# Reshaping a minibinder for a Labedella lipoprotein

The surface this binder covers is a stretch of neighboring helices and an adjoining loop, where hydrophobic side chains lie among serines, threonines and acidic residues. It belongs to a lipoprotein from Labedella, and the sequence here may be just one domain.

Target sequence: MTSATTRTARTVAGLFAVTALLLTGCSGGQSTAEACAQLNSELEDASTELTSSISNMASDPEGAIAALETFQASFSETVDGITNEEIKDLGENTEDALADYIEATSDAVDDPENADSEALTDAIENFQTQTSAFNEACGS

The binder has 93 residues. Its first helix lies along that surface, with support from the second and third.

Starting binder: SHHNNFMGKINIRLKIIPVFVLIRILRALVKKNGEEEKLPEVDKLEEELKKLFEEFKENAEKEKEEGLKETKEKLYKLMMKVKKLIEEERAKQ

Co-folded model of the target and the binder:
């Protein structure tokens, strides 16, 4: 009687512990809100430095491209540090769009007379699409 | 709140550079077509972009969300205007 009651009580307590672990285990990763805040905080300085490089765009377009590439490296490093799967996937899609946009911009700086302006505007629009998906996920 | 606007600010910054580049494309095509009398008009488009960039910096610094929305809309309109002018110049070739 005492042994059966003790085993029954231990079994019930074990089930509650397993249930509690399952609930906490589901939240073991980085939350959407945490991932979005990390991106904001880690990219704020890089985006501000990009602003000062843009000021010289008319006289130094190659310097502006170099600044874009520096921003791209910071963006890639920040996305690498994200562990929330949804936000990381959106970050990687945005990173791919950023790479295409920088390439199209660089090609047009190198040879403006023969530049594919439609490819450039398409790359800008795709970047807008990817950042909008990102912004929606971080806004919910 | 502020992180909802985060990618919007990045998007505006990243559009400034390629709109400058679109204006450089337009300038090159105007020259190629022998239309040097249009170069002051192209210069005015570049001046408009510089004004939008200053407007962006002020609105971003002061966290003025409605001002950033207006800057984004003006920037898009400028980009589409320049794109149309590029298409017109290419149609002459």
């Amino acid at each position: 009687m005492t042994s059966a009651t003790t085993r029954t009580a231990r079994t019930v307590a074990g089930l509650f512990a397993v249930t509690a672990l399952l609930l906490t285990g589901c939240s073991g990763g980085q939350s959407t809100a945490e991932a979005c805040a990390q991106l904001n905080s880690e990219l704020e300085d890089a985006s501000t430095e990009l602003t000062s490089s843009i000021s010289n765009m008319a006289s130094d377009p190659e310097g502006a491209i170099a600044a874009l590439e520096t921003f791209q490296a910071s963006f890639s490093e920040t996305v690498d540090g994200i562990t929330n799967e949804e936000i990381k996937d959106l970050g990687e899609n945005t990173e791919d769009a950023l790479a295409d946009y920088i390439e199209a911009t660089s090609d047009a700086v190198d040879d403006p007379e023969n530049a594919d302006s439609e490819a450039l505007t398409d790359a800008i629009e795709n970047f807008q699409t990817q950042t909008s998906a990102f912004n929606e996920a971080c806004g919910s | 709140s502020h992180h909802n606007n985060f990618m919007g600010k990045i998007n505006i910054r990243l559009k400034i550079i390629p709109v400058f580049v679109l204006i450089r494309i337009l300038r090159a095509l105007v020259k190629k077509n022998g239309e040097e009398e249009k170069l002051p008009e192209v210069d005015k488009l570049e001046e408009e972009l510089k004004k939008l960039f200053e407007e962006f910096k002020e609105n971003a610094e002061k966290e003025k969300e409605e001002g950033l929305k207006e800057t984004k809309e003006k920037l898009y309109k400028l980009m589409m205007k320049v794109k149309k002018l590029i298409e017109e110049e290419r149609a002459k070739q």

All structures and outcomes here are computed rather than measured, so read every effect on binding as a prediction. Each step alters the running best and is compared with it.

## 1. Positions 13 and 25

What happens when the binder's first helix takes both R to Y at position 13 and I to F at position 25?

Prediction: Predicted binding is far weaker, and the starting design remains the running best. Binder R13 hydrogen bonds to target S47 and T51, whereas tyrosine only rests against T51 and I54. At position 25, phenylalanine keeps target A115 but trades P112 for A108 and S117. Either ring may be too bulky, but their effects cannot be separated here.

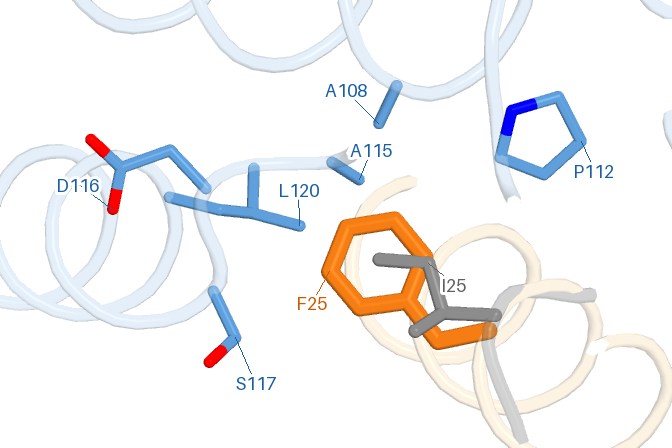
I to F at position 25 near target A108, P112, A115 and S117, with the old side chain gray, the new one orange and target residues blue. These views use one predicted model apiece and draw its polar contacts as dashes; the text goes by what most predictions agree on, which may be fewer bonds.

## 2. Position 25

How does the design respond to I to N at position 25?

Prediction: Predicted affinity is higher, and this becomes the running best. Isoleucine lies against target loop residues P112 and A115. Asparagine still touches P112 and adds a hydrogen bond to the backbone of target A108. Backbone carbonyls are often exposed where a helix ends, which may explain why a small amide suits this spot.

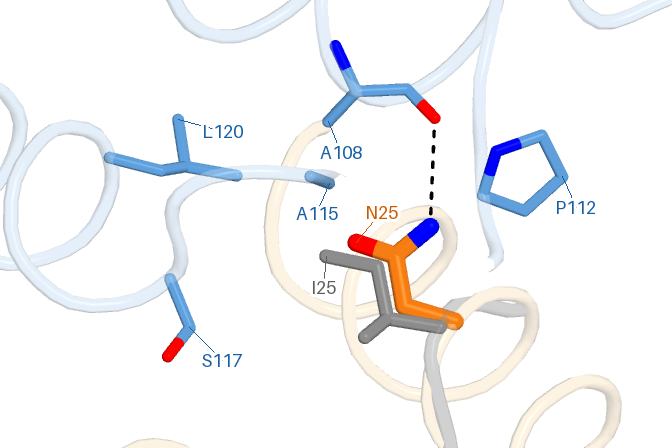
I to N at position 25, beside target A108, P112 and A115.

## 3. Position 13

What does R to I at position 13 do?

Prediction: Predicted binding is about the same, so arginine stays. Isoleucine gives up the hydrogen bonds to target S47 and T51 and meets L50 instead, while binder L14 loses its own contact with L50. The new hydrophobic contact may offset the losses, or the bonds may contribute little.

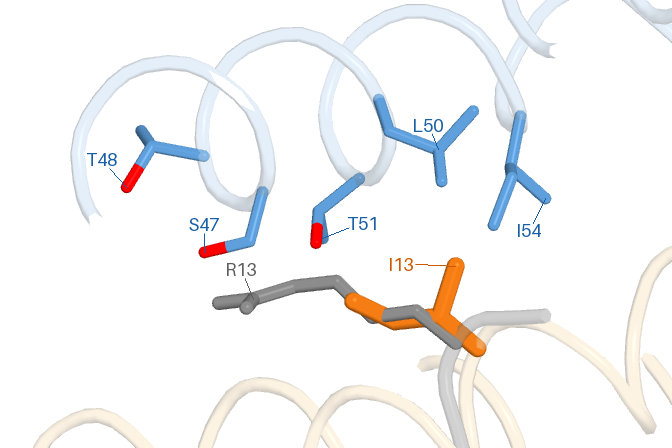
I in place of R at position 13, with target S47, L50 and T51.

## 4. Position 13

And a small polar substitution, R to S at position 13?

Prediction: There is little change in predicted affinity, and the running best stands. Serine keeps a hydrogen bond to target T51 but loses arginine's contacts with S47. Neither the length nor the charge of arginine appears essential here.

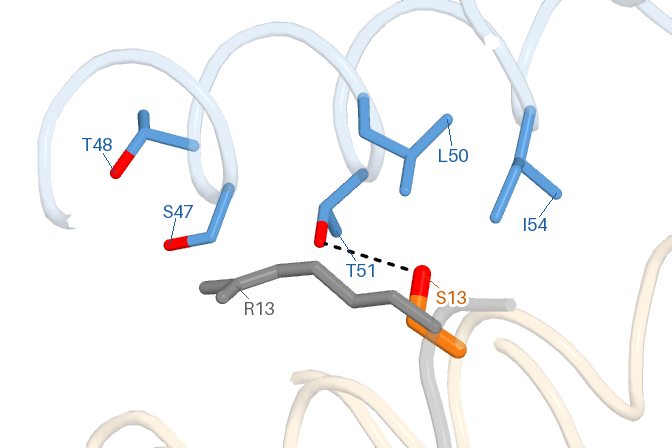
R to S at position 13, near target S47 and T51.

## 5. Position 21

Does V to I at position 21, midway along the first helix, alter binding?

Prediction: The designs are about level by the score, and valine is retained. Both side chains sit against target A108 and V109, so the extra carbon finds no new partner. The hydrogen bond from binder N25 to target A108 disappears without evident cost, a caution against crediting step 2 to that bond alone.

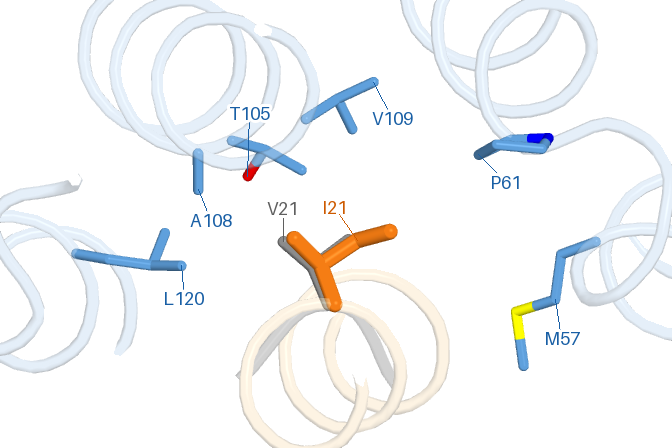
V to I at position 21, facing target A108, V109 and L120.

## 6. Position 25

What follows from N to F at position 25?

Prediction: This substitution is predicted to weaken binding, so asparagine stays. The ring touches target A115 and S117 but loses P112 and the backbone hydrogen bond to A108. Binder F6 gains contacts elsewhere without making up the difference. Since asparagine outranks both isoleucine and phenylalanine, this site seems to prefer a compact polar group to a hydrophobic one.

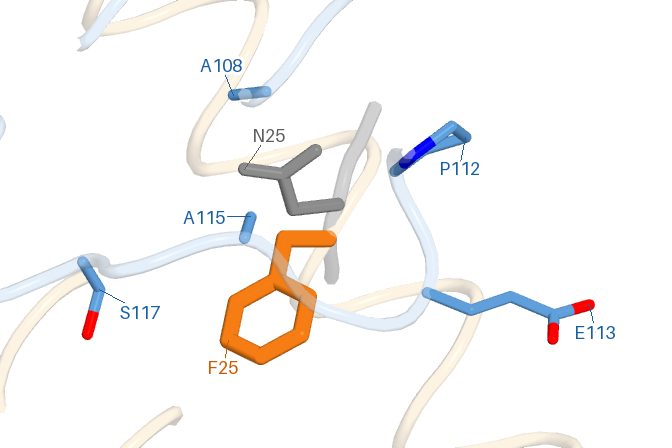
N to F at position 25, among target A108, P112, A115 and S117.

## 7. Position 11

How does N to L at position 11, early in the first helix, fare?

Prediction: Predicted affinity is essentially unchanged, and leucine is not adopted. Asparagine touches target Q128 and hydrogen bonds to T131. Leucine, similar in size but nonpolar, lies against F127 and T131. Contact with the aromatic ring plausibly balances the lost bond.

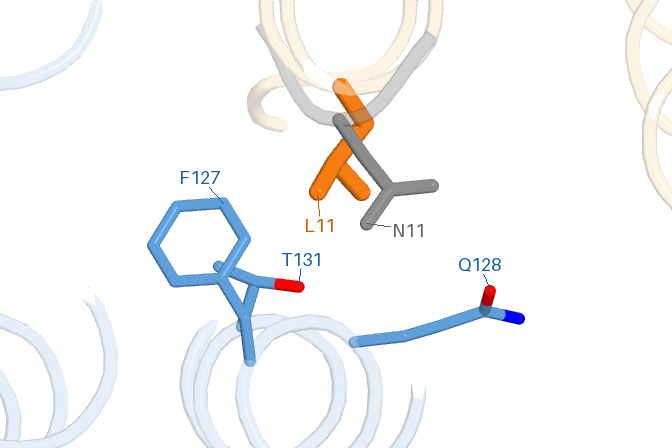
N to L at position 11, alongside target F127, Q128 and T131.

## 8. Position 32

What about K to N at position 32, at the far end of that helix?

Prediction: Modeled binding holds steady, and lysine remains. It only grazes target E113 and N114 in the running best, while asparagine settles against E113. A small contact at this rim of the interface probably counts for little.

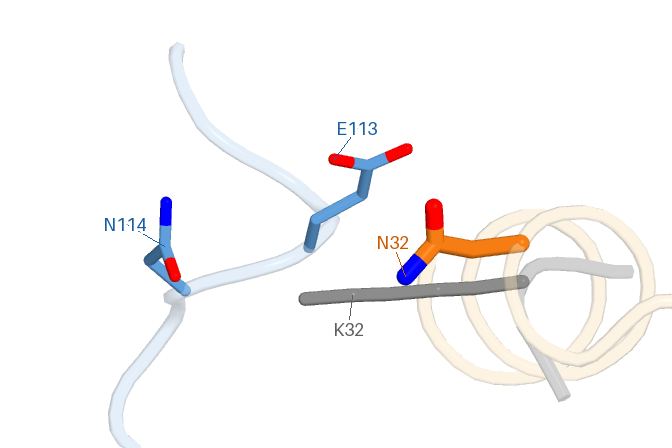
K to N at position 32, next to target E113 and N114.

## 9. Positions 22 and 25

What comes of combining L to R at position 22 with N to I at position 25?

Prediction: The pair is predicted to diminish binding greatly and is discarded. Binder L22 touches target S117 and L120; arginine keeps L120 and hydrogen bonds to T121. Isoleucine at position 25 regains target A115 but forfeits the bond to A108. Reversing step 2 probably costs something, and a charge beside hydrophobic L120 may add to it, though arginine's share is not isolated.

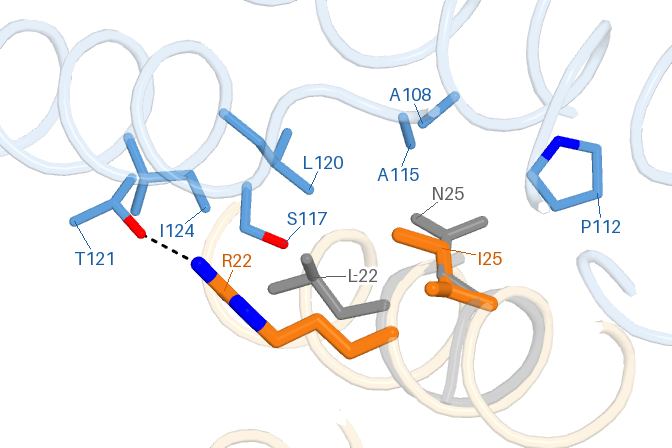
L to R at position 22 and N to I at position 25, with target A108, P112, L120 and T121.

## 10. Position 6

Near the start of the first helix, what is the effect of F to Q at position 6?

Prediction: Predicted binding is comparable, so phenylalanine carries on. Its ring covers target L39, N40 and L43. Glutamine touches N40 and E44 and hydrogen bonds to S47, with a backbone hydrogen bond to N40 as well. This mixed patch apparently accepts either hydrophobic or polar contacts.

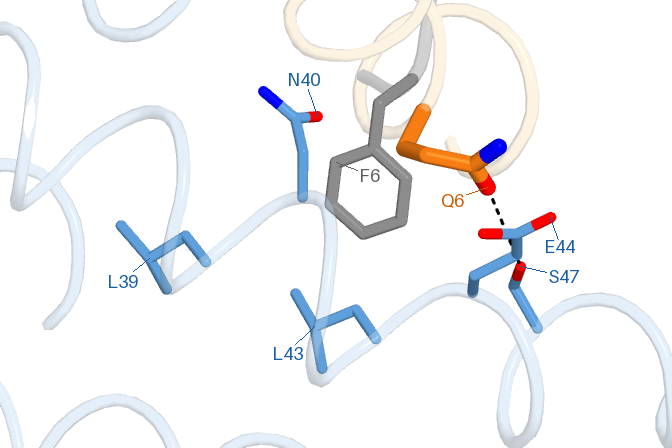
F to Q at position 6, near target L39, N40, L43, E44 and S47.

## 11. Positions 86 and 90

In the third helix, how do I to V at position 86 and R to K at position 90 play out?

Prediction: Together they are predicted to strengthen binding, and both enter the running best. Valine largely withdraws from target S117, which isoleucine touches. Lysine keeps arginine's hydrogen bond to the backbone of target A115 but drops the one to E113. Meanwhile binder E87 gains a hydrogen bond to target S117, and binder F20 reaches target I54. Smaller side chains may let the binder seat differently, but neither substitution can claim the gain alone.

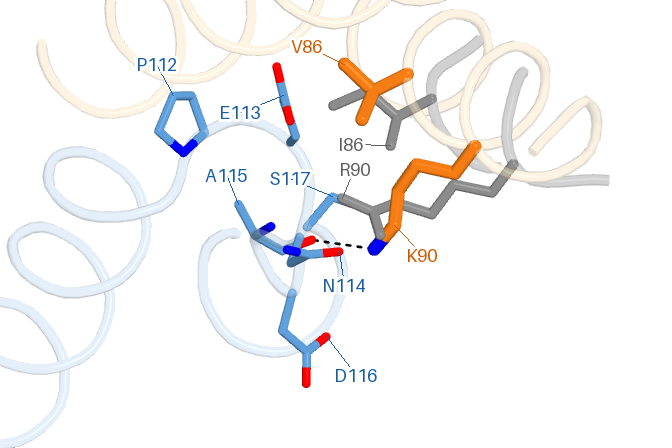
I to V at position 86 and R to K at position 90, by target E113, A115 and S117.

## 12. Position 29

What results from L to P at position 29, late in the first helix?

Prediction: Predicted affinity is much lower, and leucine is kept. Leucine leans on target E113, whereas proline has no lasting contact with the target. Proline also lacks the backbone NH that a helix uses for hydrogen bonding, so distortion of the main binding helix may matter more than the lost contact.

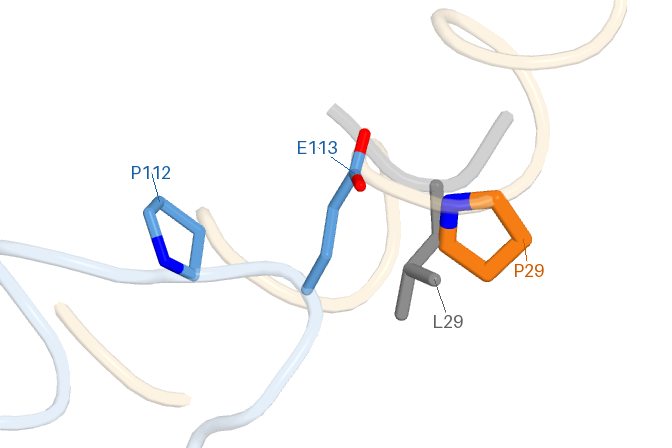
L to P at position 29, opposite target P112 and E113.

## 13. Position 87

What does a charge reversal in the third helix, E to K at position 87, bring?

Prediction: It is roughly tied with the running best by the score and is set aside. Glutamate hydrogen bonds to target S117 but sits near the like charge of E118. Lysine exchanges that bond for a salt bridge with E118. The trade may be even because water screens charges at a protein's surface.

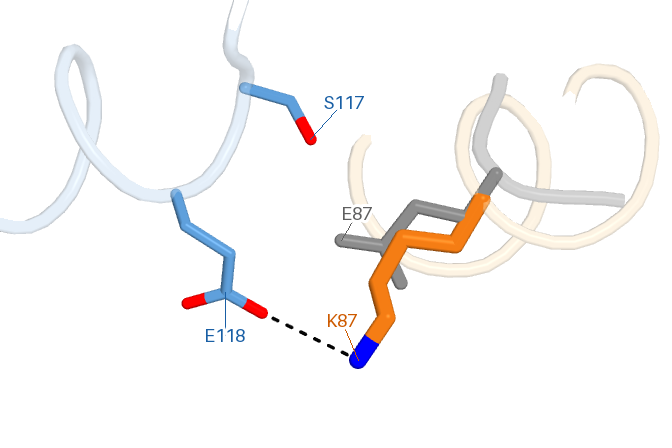
E to K at position 87, with target S117 and E118.

## 14. Position 90

How does trimming a side chain, K to A at position 90, affect the design?

Prediction: Expected binding scarcely moves, and lysine stays. Alanine loses the hydrogen bond to the backbone of target A115 and makes no steady contact of its own. That bond therefore seems dispensable, and is unlikely to explain step 11.

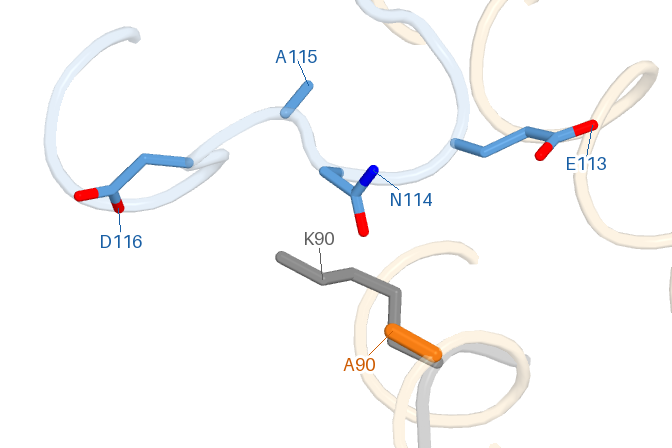
K to A at position 90, near target N114, A115 and D116.

## 15. Position 21

Back in the first helix, what happens with V to S at position 21?

Prediction: The variant is far inferior by the score, so valine remains. Valine fits against target A108 and V109, while serine merely brushes these and nearby M57, T105 and L120. Binder F20, N25 and L29 also lose their packing against target I54, P112 and E113, respectively. With isoleucine tolerated, the likely requirement is a nonpolar side chain large enough to fill this hydrophobic site.

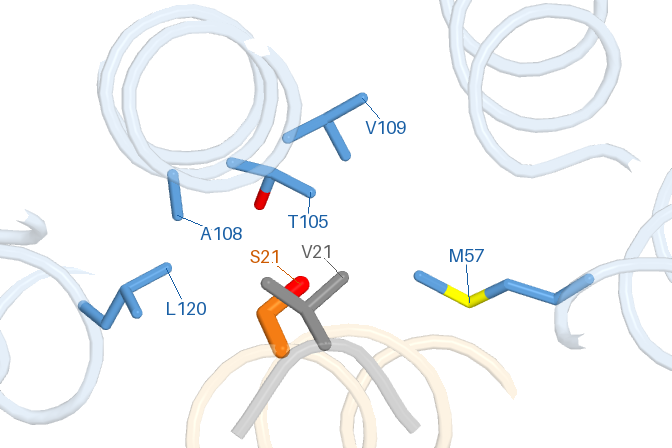
V to S at position 21, surrounded by target M57, T105, A108, V109 and L120.

## 16. Position 18

What is the outcome of P to T at position 18, in the middle of the first helix?

Prediction: Threonine is predicted to boost binding and joins the running best. Proline rests on target Y101 and L120. Threonine preserves the L120 contact and hydrogen bonds to Y101, a combination suited to a side chain with both a methyl and a hydroxyl. The gain may come from that bond, from restoring a backbone NH to the helix, or from both.

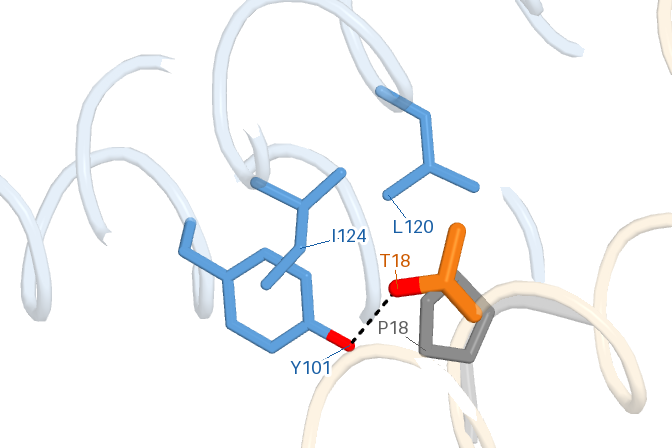
P to T at position 18, beside target Y101, L120 and I124.

## 17. Position 53

In the second helix, how does F to M at position 53 compare?

Prediction: Predicted affinity is similar, and phenylalanine is retained. The ring spans target T51, I54 and S55, while methionine touches only I54. Covering that hydrophobic residue may be most of what this position contributes.

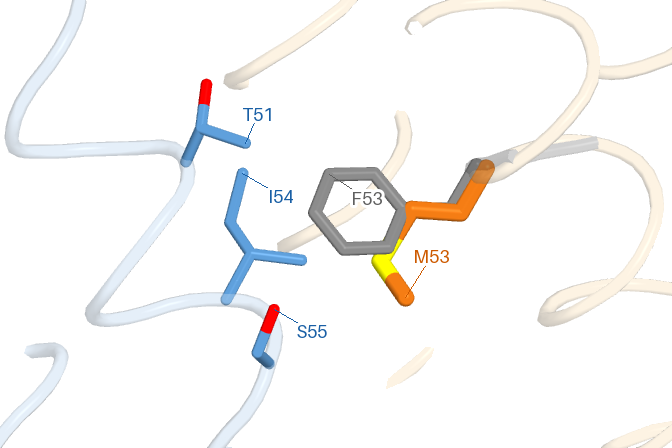
F to M at position 53, against target T51, I54 and S55.

## The final design

The overall best is the design from step 16, whose predicted binding is far stronger than the starting binder's. It carries P to T at position 18, I to N at position 25, I to V at position 86 and R to K at position 90.

Final binder: SHHNNFMGKINIRLKIITVFVLIRNLRALVKKNGEEEKLPEVDKLEEELKKLFEEFKENAEKEKEEGLKETKEKLYKLMMKVKKLVEEEKAKQ

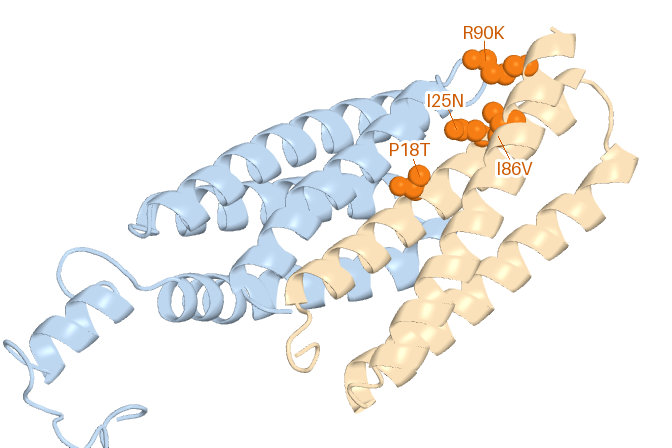
The whole final complex, with the target pale blue, the binder pale orange and the side chains that differ from the start as orange spheres.

## What does this target want from a binder?

The predictions favor a helix with a hydrophobic face and a few well-placed polar groups. Binder I10, L14 and I17 together cover target I54, L68, F71, Y101 and F127, though no step tests them. Position 21 calls for valine or isoleucine against target A108 and V109. Threonine is favored at position 18, beside target Y101, and asparagine at position 25, beside the backbone of target A108. In the third helix, V86 and K90 are favored as a pair, although the lysine itself appears optional.

Binder positions 6, 11, 13, 32, 53 and 87 tolerate the single substitutions tried, so a new hydrogen bond or salt bridge does not guarantee higher predicted affinity. The predictions argue against serine at position 21, proline at position 29, and phenylalanine or isoleucine at position 25. Tyrosine at position 13 and arginine at position 22 are suspect, but each appears only alongside an unfavorable residue at position 25.